The target is a Sel1 repeat family protein from Rhodanobacteraceae.

Target sequence: MNMKIEEAREKLESACLLYETGERTKSVHLFLEAARLGNIQAQVNLANIYDEGDGLRKNFEKARFWYKKATSSGSAEAAYNLGISYKNRKNVRWSAYWLSIAQAMGDEDAKEQLRNLKKLAK

Starting nanobody, numbered sequentially along the chain: QVQLQESGGGLVQPGGSLRLSCAASGFIFSLSAMSWVRQAPGEGREWVSGINWMGRPTDYADSVKGRFTIARDNVKNTLYLLMDSLKSDDTAVYYCAKGRRIGQFRNVEHLSSWGQGTQVTVSS

A model of the two together, with the target as the first chain:
């Protein structure tokens, strides 16, 4: 058994418990530890937290970093969320780019989002 | 790859009951929030009920409160919707869905990875 994989999963579980009990700032520390150990779900959760500012100040650059890292490890959800984050920032080109990656990775919701972006370009 | 497969739908009379199931794979089900969403012909998708990964909190749309119960079995990686006192307005295709973000399961925009759905038809 790979000890790093199991350690990352345990930290992810603890982070989720802290998150649900309202200890948002403490949960971020454990999400970061799990993300650094390679846990993709922790990477996506951490990116979401930075993107929303949940328990800390919003930080798009850190959100983008972790979304990209999770995407490169196979997370279509990370690519989708990054595409939506660019859409919310009115960056149509980067939104379409990341939503296209999510669609290619099997996220069917990305297809509808891309259609909506094309309507805006008319 | 996330996969969700709904089952348990069917034709039932008003006042009847059904249990829907959703078999999940390709993600850590026991750490994911889950929801049921339905879509009637010609309508948009309507959020029905959601449940966080620990089995609580649960939440329900006003239209189904007191009649529907959401449950999960983290050992079998299965989500359930127990539907009682069914009405014709409950006729729809029912989908299970995974939350995209921790703690978010009450809004269709925050859900992903839809299955094929299971048809529920309530007809006299």
């Amino acid at each position: 058994m790979n000890m790093k994989i199991e350690e990352a999963r345990e930290k992810l579980e603890s982070a989720c418990l802290l998150y649900e009990t309202g200890e948002r700032t403490k949960s971020v520390h454990l999400f970061l530890e799990a993300a650094r150990l390679g846990n993709i779900q922790a990477q996506v959760n951490l990116a979401n937290i930075y993107d929303e500012g949940d328990g800390l100040r919003k930080n798009f650059e850190k959100a983008r970093f972790w979304y990209k890292k999770a995407t490169s490890s196979g997370s279509a959800e990370a690519a989708y969320n990054l595409g939506i984050s660019y859409k919310n920032r009115k960056n149509v080109r980067w939104s379409a780019y990341w939503l296209s990656i999510a669609q290619a990775m099997g996220d069917e919701d990305a297809k509808e989002q891309l259609r909506n972006l094309k309507k805006l370009a008319k | 790859q996330v996969q969700l497969q709904e089952s348990g739908g069917g034709l039932v009379q008003p006042g009847g009951s059904l249990r829907l199931s959703c078999a999940a794979s390709g993600f850590i089900f026991s750490l994911s929030a889950m929801s049921w969403v339905r879509q009637a012909p010609g309508e948009g998708r309507e959020w029905v009920s959601g449940i966080n990964w620990m089995g609580r909190p649960t939440d329900y749309a006003d239209s189904v409160k007191g009649r529907f119960t959401i449950a999960r079995d983290n050992v079998k990686n299965t989500l359930y919707l127990l539907m009682d006192s069914l009405k014709s307005d409950d006729t729809a295709v029912y989908y299970c869905a995974k939350g995209r973000r921790i703690g978010q399961f009450r809004n269709v925009e925050h859900l992903s990875s839809w299955g094929q759905g299971t048809q529920v038809t309530v007809s006299s």

All structures and binding outcomes described here come from a model, and none has been measured.

## Round 1: Leu31

Changing the binder's leucine 31 to asparagine, in CDR1, is predicted to diminish binding sharply. Leu31 rests against the target's Leu12 and Glu13 on a helix, whereas the variant cannot be placed reliably on the target. Asparagine is similar in size but polar, which suggests that this patch needs a hydrocarbon surface. Leucine stays.

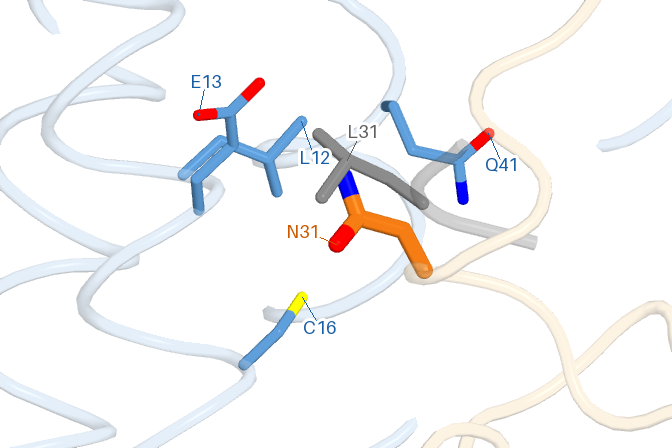
Leucine 31 (gray) to asparagine (orange), with target Leu12, Glu13, Cys16 and Gln41 in blue. Each close-up shows one of several predicted models, with close polar atoms joined by dashes; the text follows the consensus of the predictions, so the two can differ.

## Round 2: Arg100

The CDR3 substitution of arginine 100 to tyrosine ranks far worse and is dropped. Arg100 forms salt bridges with the target's Asp107 and Asp109, lies against Tyr80, and hydrogen bonds through its backbone to Asn48. The variant has no dependable binding geometry. Tyrosine could in principle pack against a ring, but it offers the aspartates no positive charge.

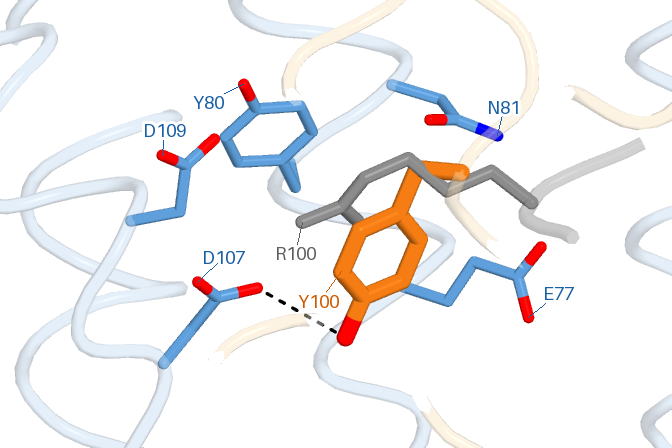
Arginine 100 to tyrosine, with target Glu77, Tyr80, Asp107 and Asp109.

## Round 3: Ser113

Computed binding falls steeply on changing serine 113 to proline at the end of CDR3, so serine is retained. Ser113 only grazes the target's Asp109, too faint a contact to explain why the modelled complex becomes uncertain. Proline restricts the backbone and lacks an amide hydrogen, so it may distort the base of the loop.

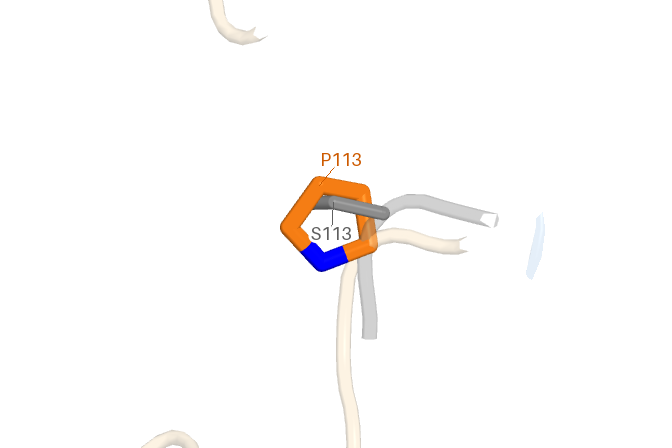
Serine 113 to proline, with the variant laid onto the pose of the parent sequence.

## Round 4: Trp53

Changing tryptophan 53 to leucine in CDR2 makes the nanobody more likely to bind, by the model. Tryptophan covers the target's Cys16, Leu17 and Glu20, while leucine touches only Cys16. Elsewhere, binder Met54 reaches target Glu20, and binder Arg101 trades packing against target Glu52 for packing and a hydrogen bond at Asn81. Binder Ile28 leaves target Arg9. The smaller side chain may let the loops settle more comfortably. This variant becomes the parent sequence.

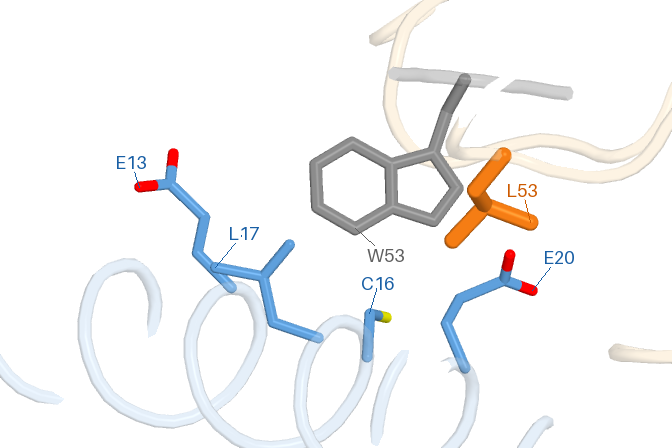
Tryptophan 53 to leucine, with target Glu13, Cys16, Leu17 and Glu20.

## Round 5: Glu109

Substituting glutamate 109 to proline in CDR3 is predicted to diminish binding greatly. The binder's glutamate pairs with target Lys87, leans on Ile84 and makes a backbone hydrogen bond to Tyr80. Proline merely brushes Tyr80, and binder Arg101 loses its bond to target Asn81 while regaining packing against Glu52. Both the missing charge and the constrained backbone may contribute. Glutamate is kept.

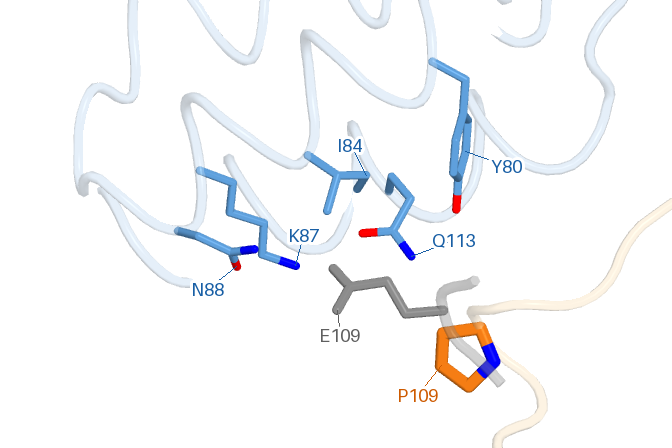
Glutamate 109 to proline, with target Tyr80, Ile84 and Lys87.

## Round 6: Asn52

The change of asparagine 52 to serine in CDR2 ranks better and is carried forward. Both side chains hydrogen bond to the target's Glu20, but only asparagine also presses against it. Farther away, binder Arg101 shifts its packing from target Asn81 to Glu52. A compact hydroxyl plausibly satisfies the Glu20 carboxylate with less crowding.

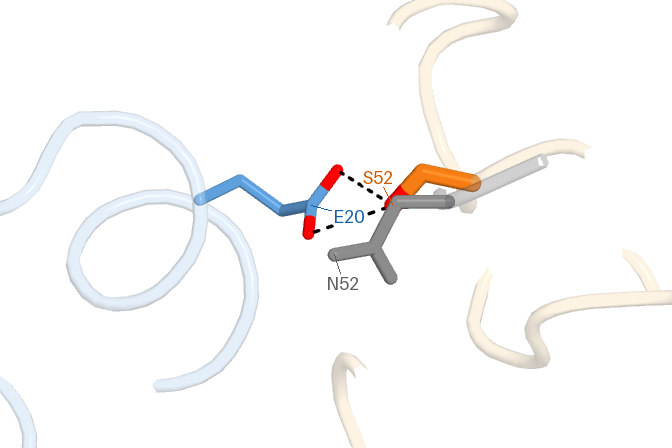
Asparagine 52 to serine, with target Glu20.

## Round 7: Ile102

Computed binding goes down with the CDR3 substitution of isoleucine 102 to valine. Both residues nestle against the target's Cys16, Tyr19 and Asn45, although the backbone hydrogen bond moves from Tyr19 to Asn45. Valine is one carbon smaller and probably fills the space less completely. Isoleucine remains.

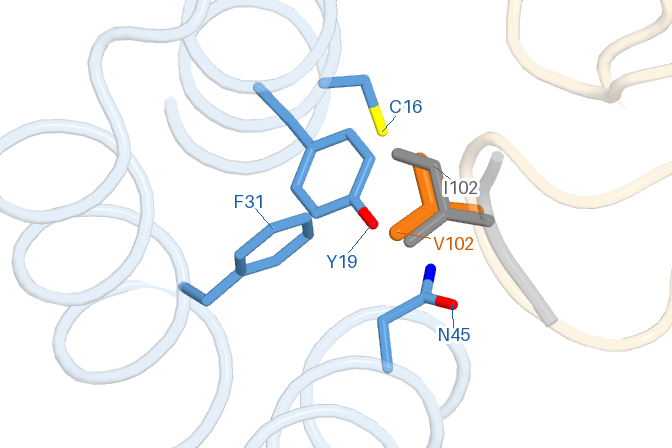
Isoleucine 102 to valine, with target Cys16, Tyr19, Phe31 and Asn45.

## Round 8: Pro57

Changing proline 57 to threonine in CDR2 is predicted to boost binding. Neither residue holds a lasting contact with the target, so the effect appears indirect. The neighbouring binder Arg56 now packs against target Glu20 and bonds to it through the backbone, perhaps because the loop is freer without proline. Binder Arg101 moves its packing back from target Glu52 to Asn81, and binder Arg45 loses a salt bridge to target Asp109. Thr57 joins the parent sequence.

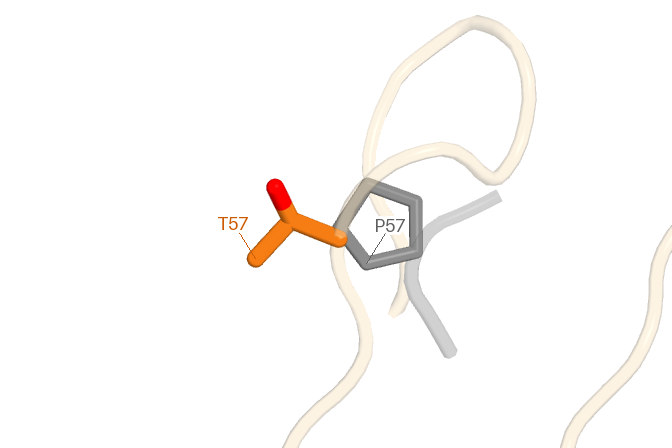
Proline 57 to threonine, with no target residue near enough to be drawn.

## Round 9: Ile102

With the substitution of isoleucine 102 to threonine, the nanobody is much less likely to bind, by the model. Isoleucine sits among the target's Cys16, Tyr19, Phe31 and Asn45. Threonine gives up Cys16 and Phe31, touches Ile49, and adds hydrogen bonds to Asn45 and Asn48. These polar contacts apparently cannot repay the lost hydrophobic packing, and the substitution is discarded.

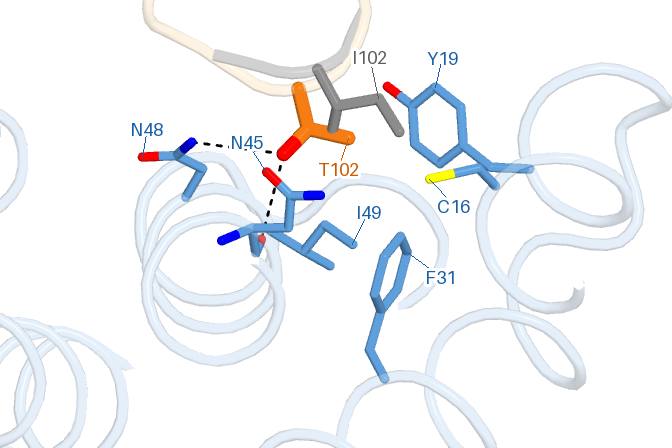
Isoleucine 102 to threonine, with target Cys16, Tyr19, Phe31, Asn45, Asn48 and Ile49.

## Round 10: Leu53

Returning leucine 53 to tryptophan ranks far worse than the parent sequence. Either residue contacts the target's Cys16 and Glu20, but tryptophan lacks the backbone hydrogen bond that leucine now makes to Glu20. The bulky indole may keep CDR2 from seating closely against the helix, in keeping with round 4. Leucine stays.

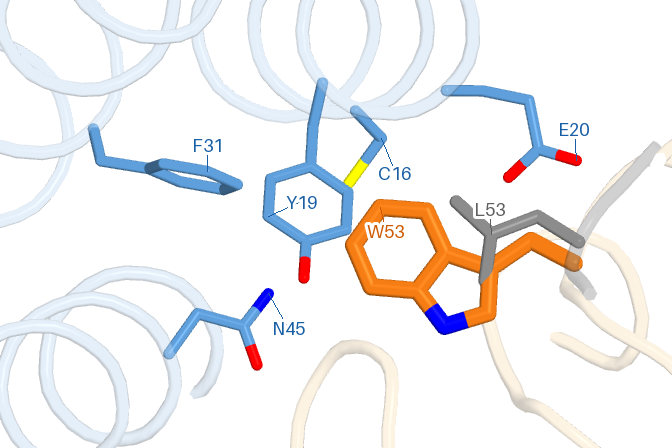
Leucine 53 to tryptophan, with target Cys16, Tyr19, Glu20 and Phe31.

## Round 11: Arg100

A large drop in computed binding follows the change of arginine 100 to methionine, which is not kept. Arginine lies along the target's Glu77 and Tyr80 while pairing with Asp107 and Asp109. With methionine, the model settles on no convincing complex. Since neither a flexible nonpolar chain nor an aromatic ring replaces arginine, its charged tip is probably what this acidic patch requires.

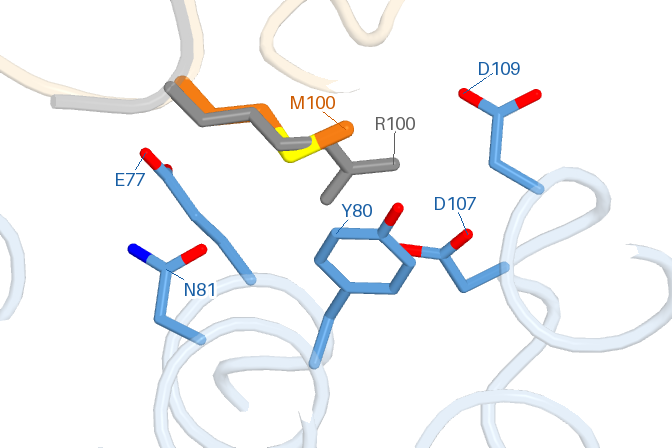
Arginine 100 to methionine, with target Glu77, Tyr80, Asp107 and Asp109.

## Round 12: Arg101

Changing arginine 101 to serine in CDR3 sends computed binding up. Arginine has salt bridges to the target's Asp51 and Glu52, hydrogen bonds to Tyr67 and the Asn81 backbone, and packing against Asn48 and Asn81. Serine simply touches Asn48 and hydrogen bonds to it.

Other binder residues adjust. Leu31 gains a backbone bond to target Gln41, the backbone bond of Ile102 switches from target Tyr19 to Asn45, and Gln104 packs against target Asn48 instead of Glu52. Confining and desolvating a long, charged side chain here may cost more than its contacts return. Ser101 enters the parent sequence.

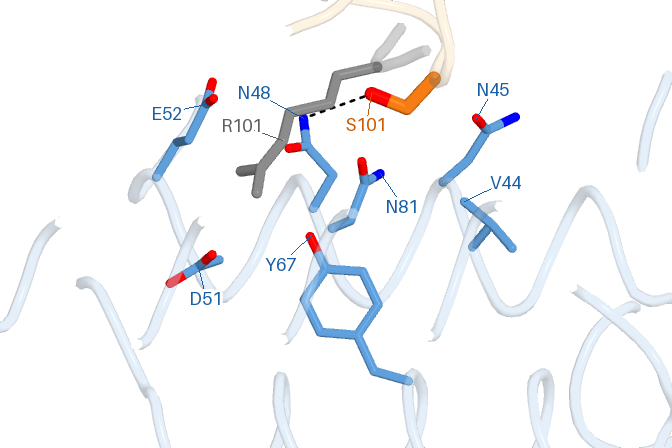
Arginine 101 to serine, with target Asn48, Asp51, Glu52, Tyr67 and Asn81.

## Round 13: Ser32

The CDR1 substitution of serine 32 to alanine ranks about the same. Serine only skims the target's Gln41, and alanine has no persistent partner. Binder Leu53 also loses its packing against target Glu20, without evident cost. The hydroxyl seems to contribute little, and the parent sequence is unchanged.

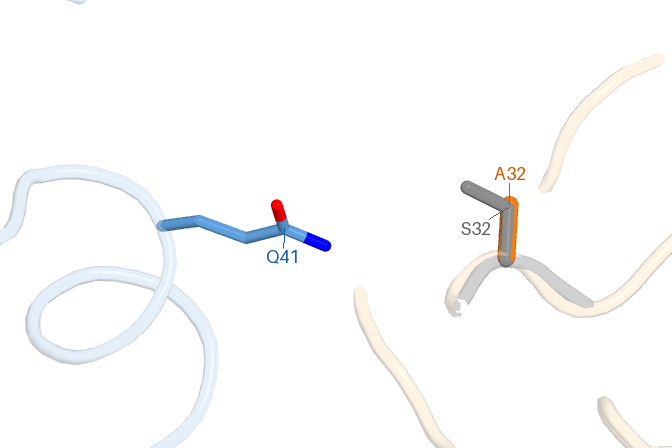
Serine 32 to alanine, with target Gln41.

## Round 14: Ile102

By the model, changing isoleucine 102 to glycine leaves the nanobody far less likely to bind. The side chain that meets the target's Cys16, Tyr19, Phe31 and Asn45 is gone, and no trustworthy arrangement of the complex emerges. Together with valine and threonine, this points to a need for nonpolar bulk, though glycine may also loosen the loop. Isoleucine is retained.

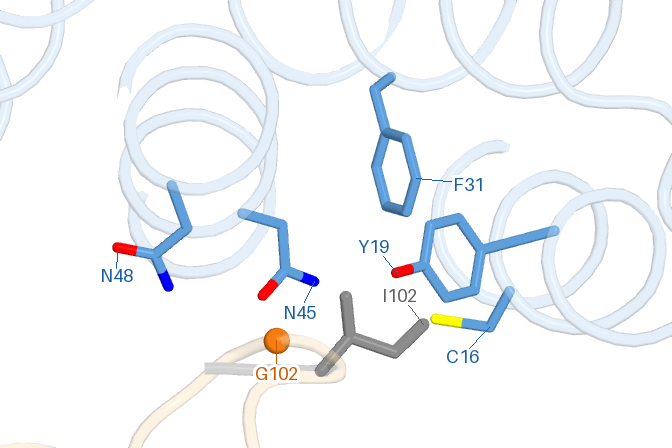
Isoleucine 102 to glycine, with target Cys16, Tyr19, Phe31 and Asn45.

## Round 15: Leu53

Substituting leucine 53 to lysine is predicted to diminish binding severely. Like leucine, lysine lies against the target's Cys16 and Glu20, and it forms no salt bridge with the glutamate. Meanwhile binder Leu31 loses its contacts with target Leu12, Glu13 and Gln41. A long, charged side chain seems to fit poorly here and to dislodge CDR1. Leucine is kept.

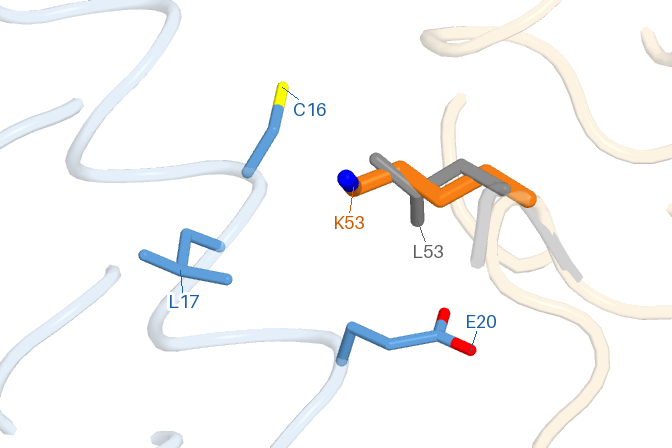
Leucine 53 to lysine, with target Cys16, Leu17 and Glu20.

## Round 16: Gln104

Computed binding holds roughly steady on changing glutamine 104 to asparagine in CDR3. Glutamine touches and hydrogen bonds to the target's Asn48, whereas the shorter amide bonds to Glu52. Binder Arg100 also loses a salt bridge to target Glu77. One polar partner appears to serve as well as the other, and glutamine stays.

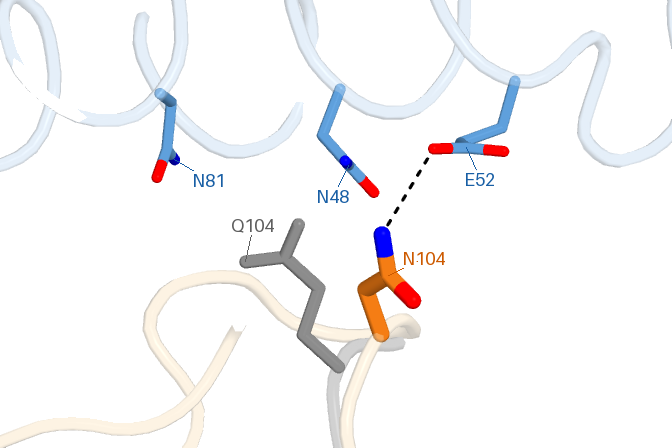
Glutamine 104 to asparagine, with target Asn48, Glu52 and Asn81.

## Round 17: Ser101

The change of serine 101 to asparagine leaves the nanobody about as likely to bind, by the model. Asparagine preserves both the packing and the hydrogen bond with target Asn48. Binder Gln104 moves its packing from that residue to target Glu52 and bonds there, while binder Arg100 loses its salt bridge to target Glu77. Either small, neutral polar residue seems adequate, and serine remains.

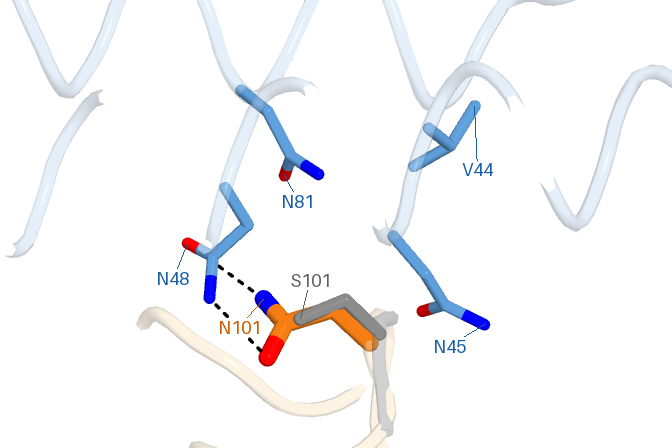
Serine 101 to asparagine, with target Val44, Asn45, Asn48 and Asn81.

## The resulting design

The best design carries asparagine 52 to serine, tryptophan 53 to leucine, proline 57 to threonine and arginine 101 to serine. It ranks far better than the start, and its interface is predicted with confidence.

Final sequence: QVQLQESGGGLVQPGGSLRLSCAASGFIFSLSAMSWVRQAPGEGREWVSGISLMGRTTDYADSVKGRFTIARDNVKNTLYLLMDSLKSDDTAVYYCAKGRSIGQFRNVEHLSSWGQGTQVTVSS

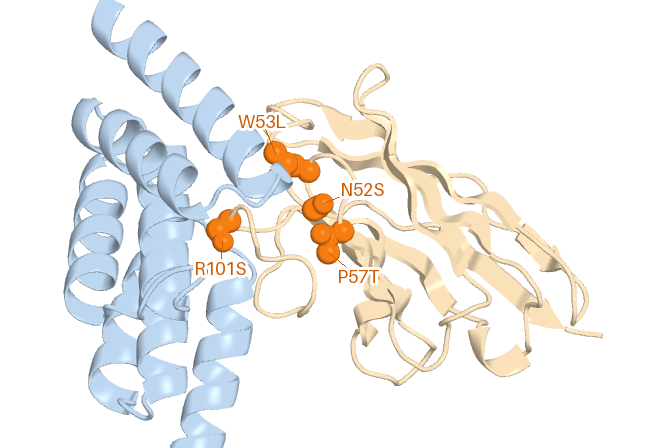
The final complex, with the target pale blue, the binder pale orange and side chains that differ from the start as orange spheres.

The predictions favor a binder whose CDR3 combines hydrophobic fit with well-placed charges. Position 102 needs nonpolar bulk against target Cys16, Tyr19, Phe31 and Asn45, with isoleucine the best of those tried. Position 100 calls for arginine facing target Glu77, Asp107 and Asp109, and position 109 favors glutamate over proline beside target Lys87. Neutral polar side chains suit the region around target Asn48: serine or asparagine at 101, and glutamine or asparagine at 104. Binder Lys98 and Trp114 also engage target Glu77 and Asp109, respectively, although their importance is untested.

Along the target helix from Leu12 to Glu20, the predictions favor leucines at binder positions 31 and 53, serine at 52 and threonine at 57. In that setting CDR2 surrounds target Glu20 with hydrogen bonds from Ser52 and the backbone of residues 54 to 56.

The predictions argue against asparagine at binder position 31, a bulky ring or positive charge at 53, an uncharged residue at 100, a smaller or polar one at 102, and proline at 57, 109 or 113. Extra contacts alone are a poor guide, since tryptophan at 53, arginine at 101 and threonine at 102 can each add interactions yet rank below the residues that are kept.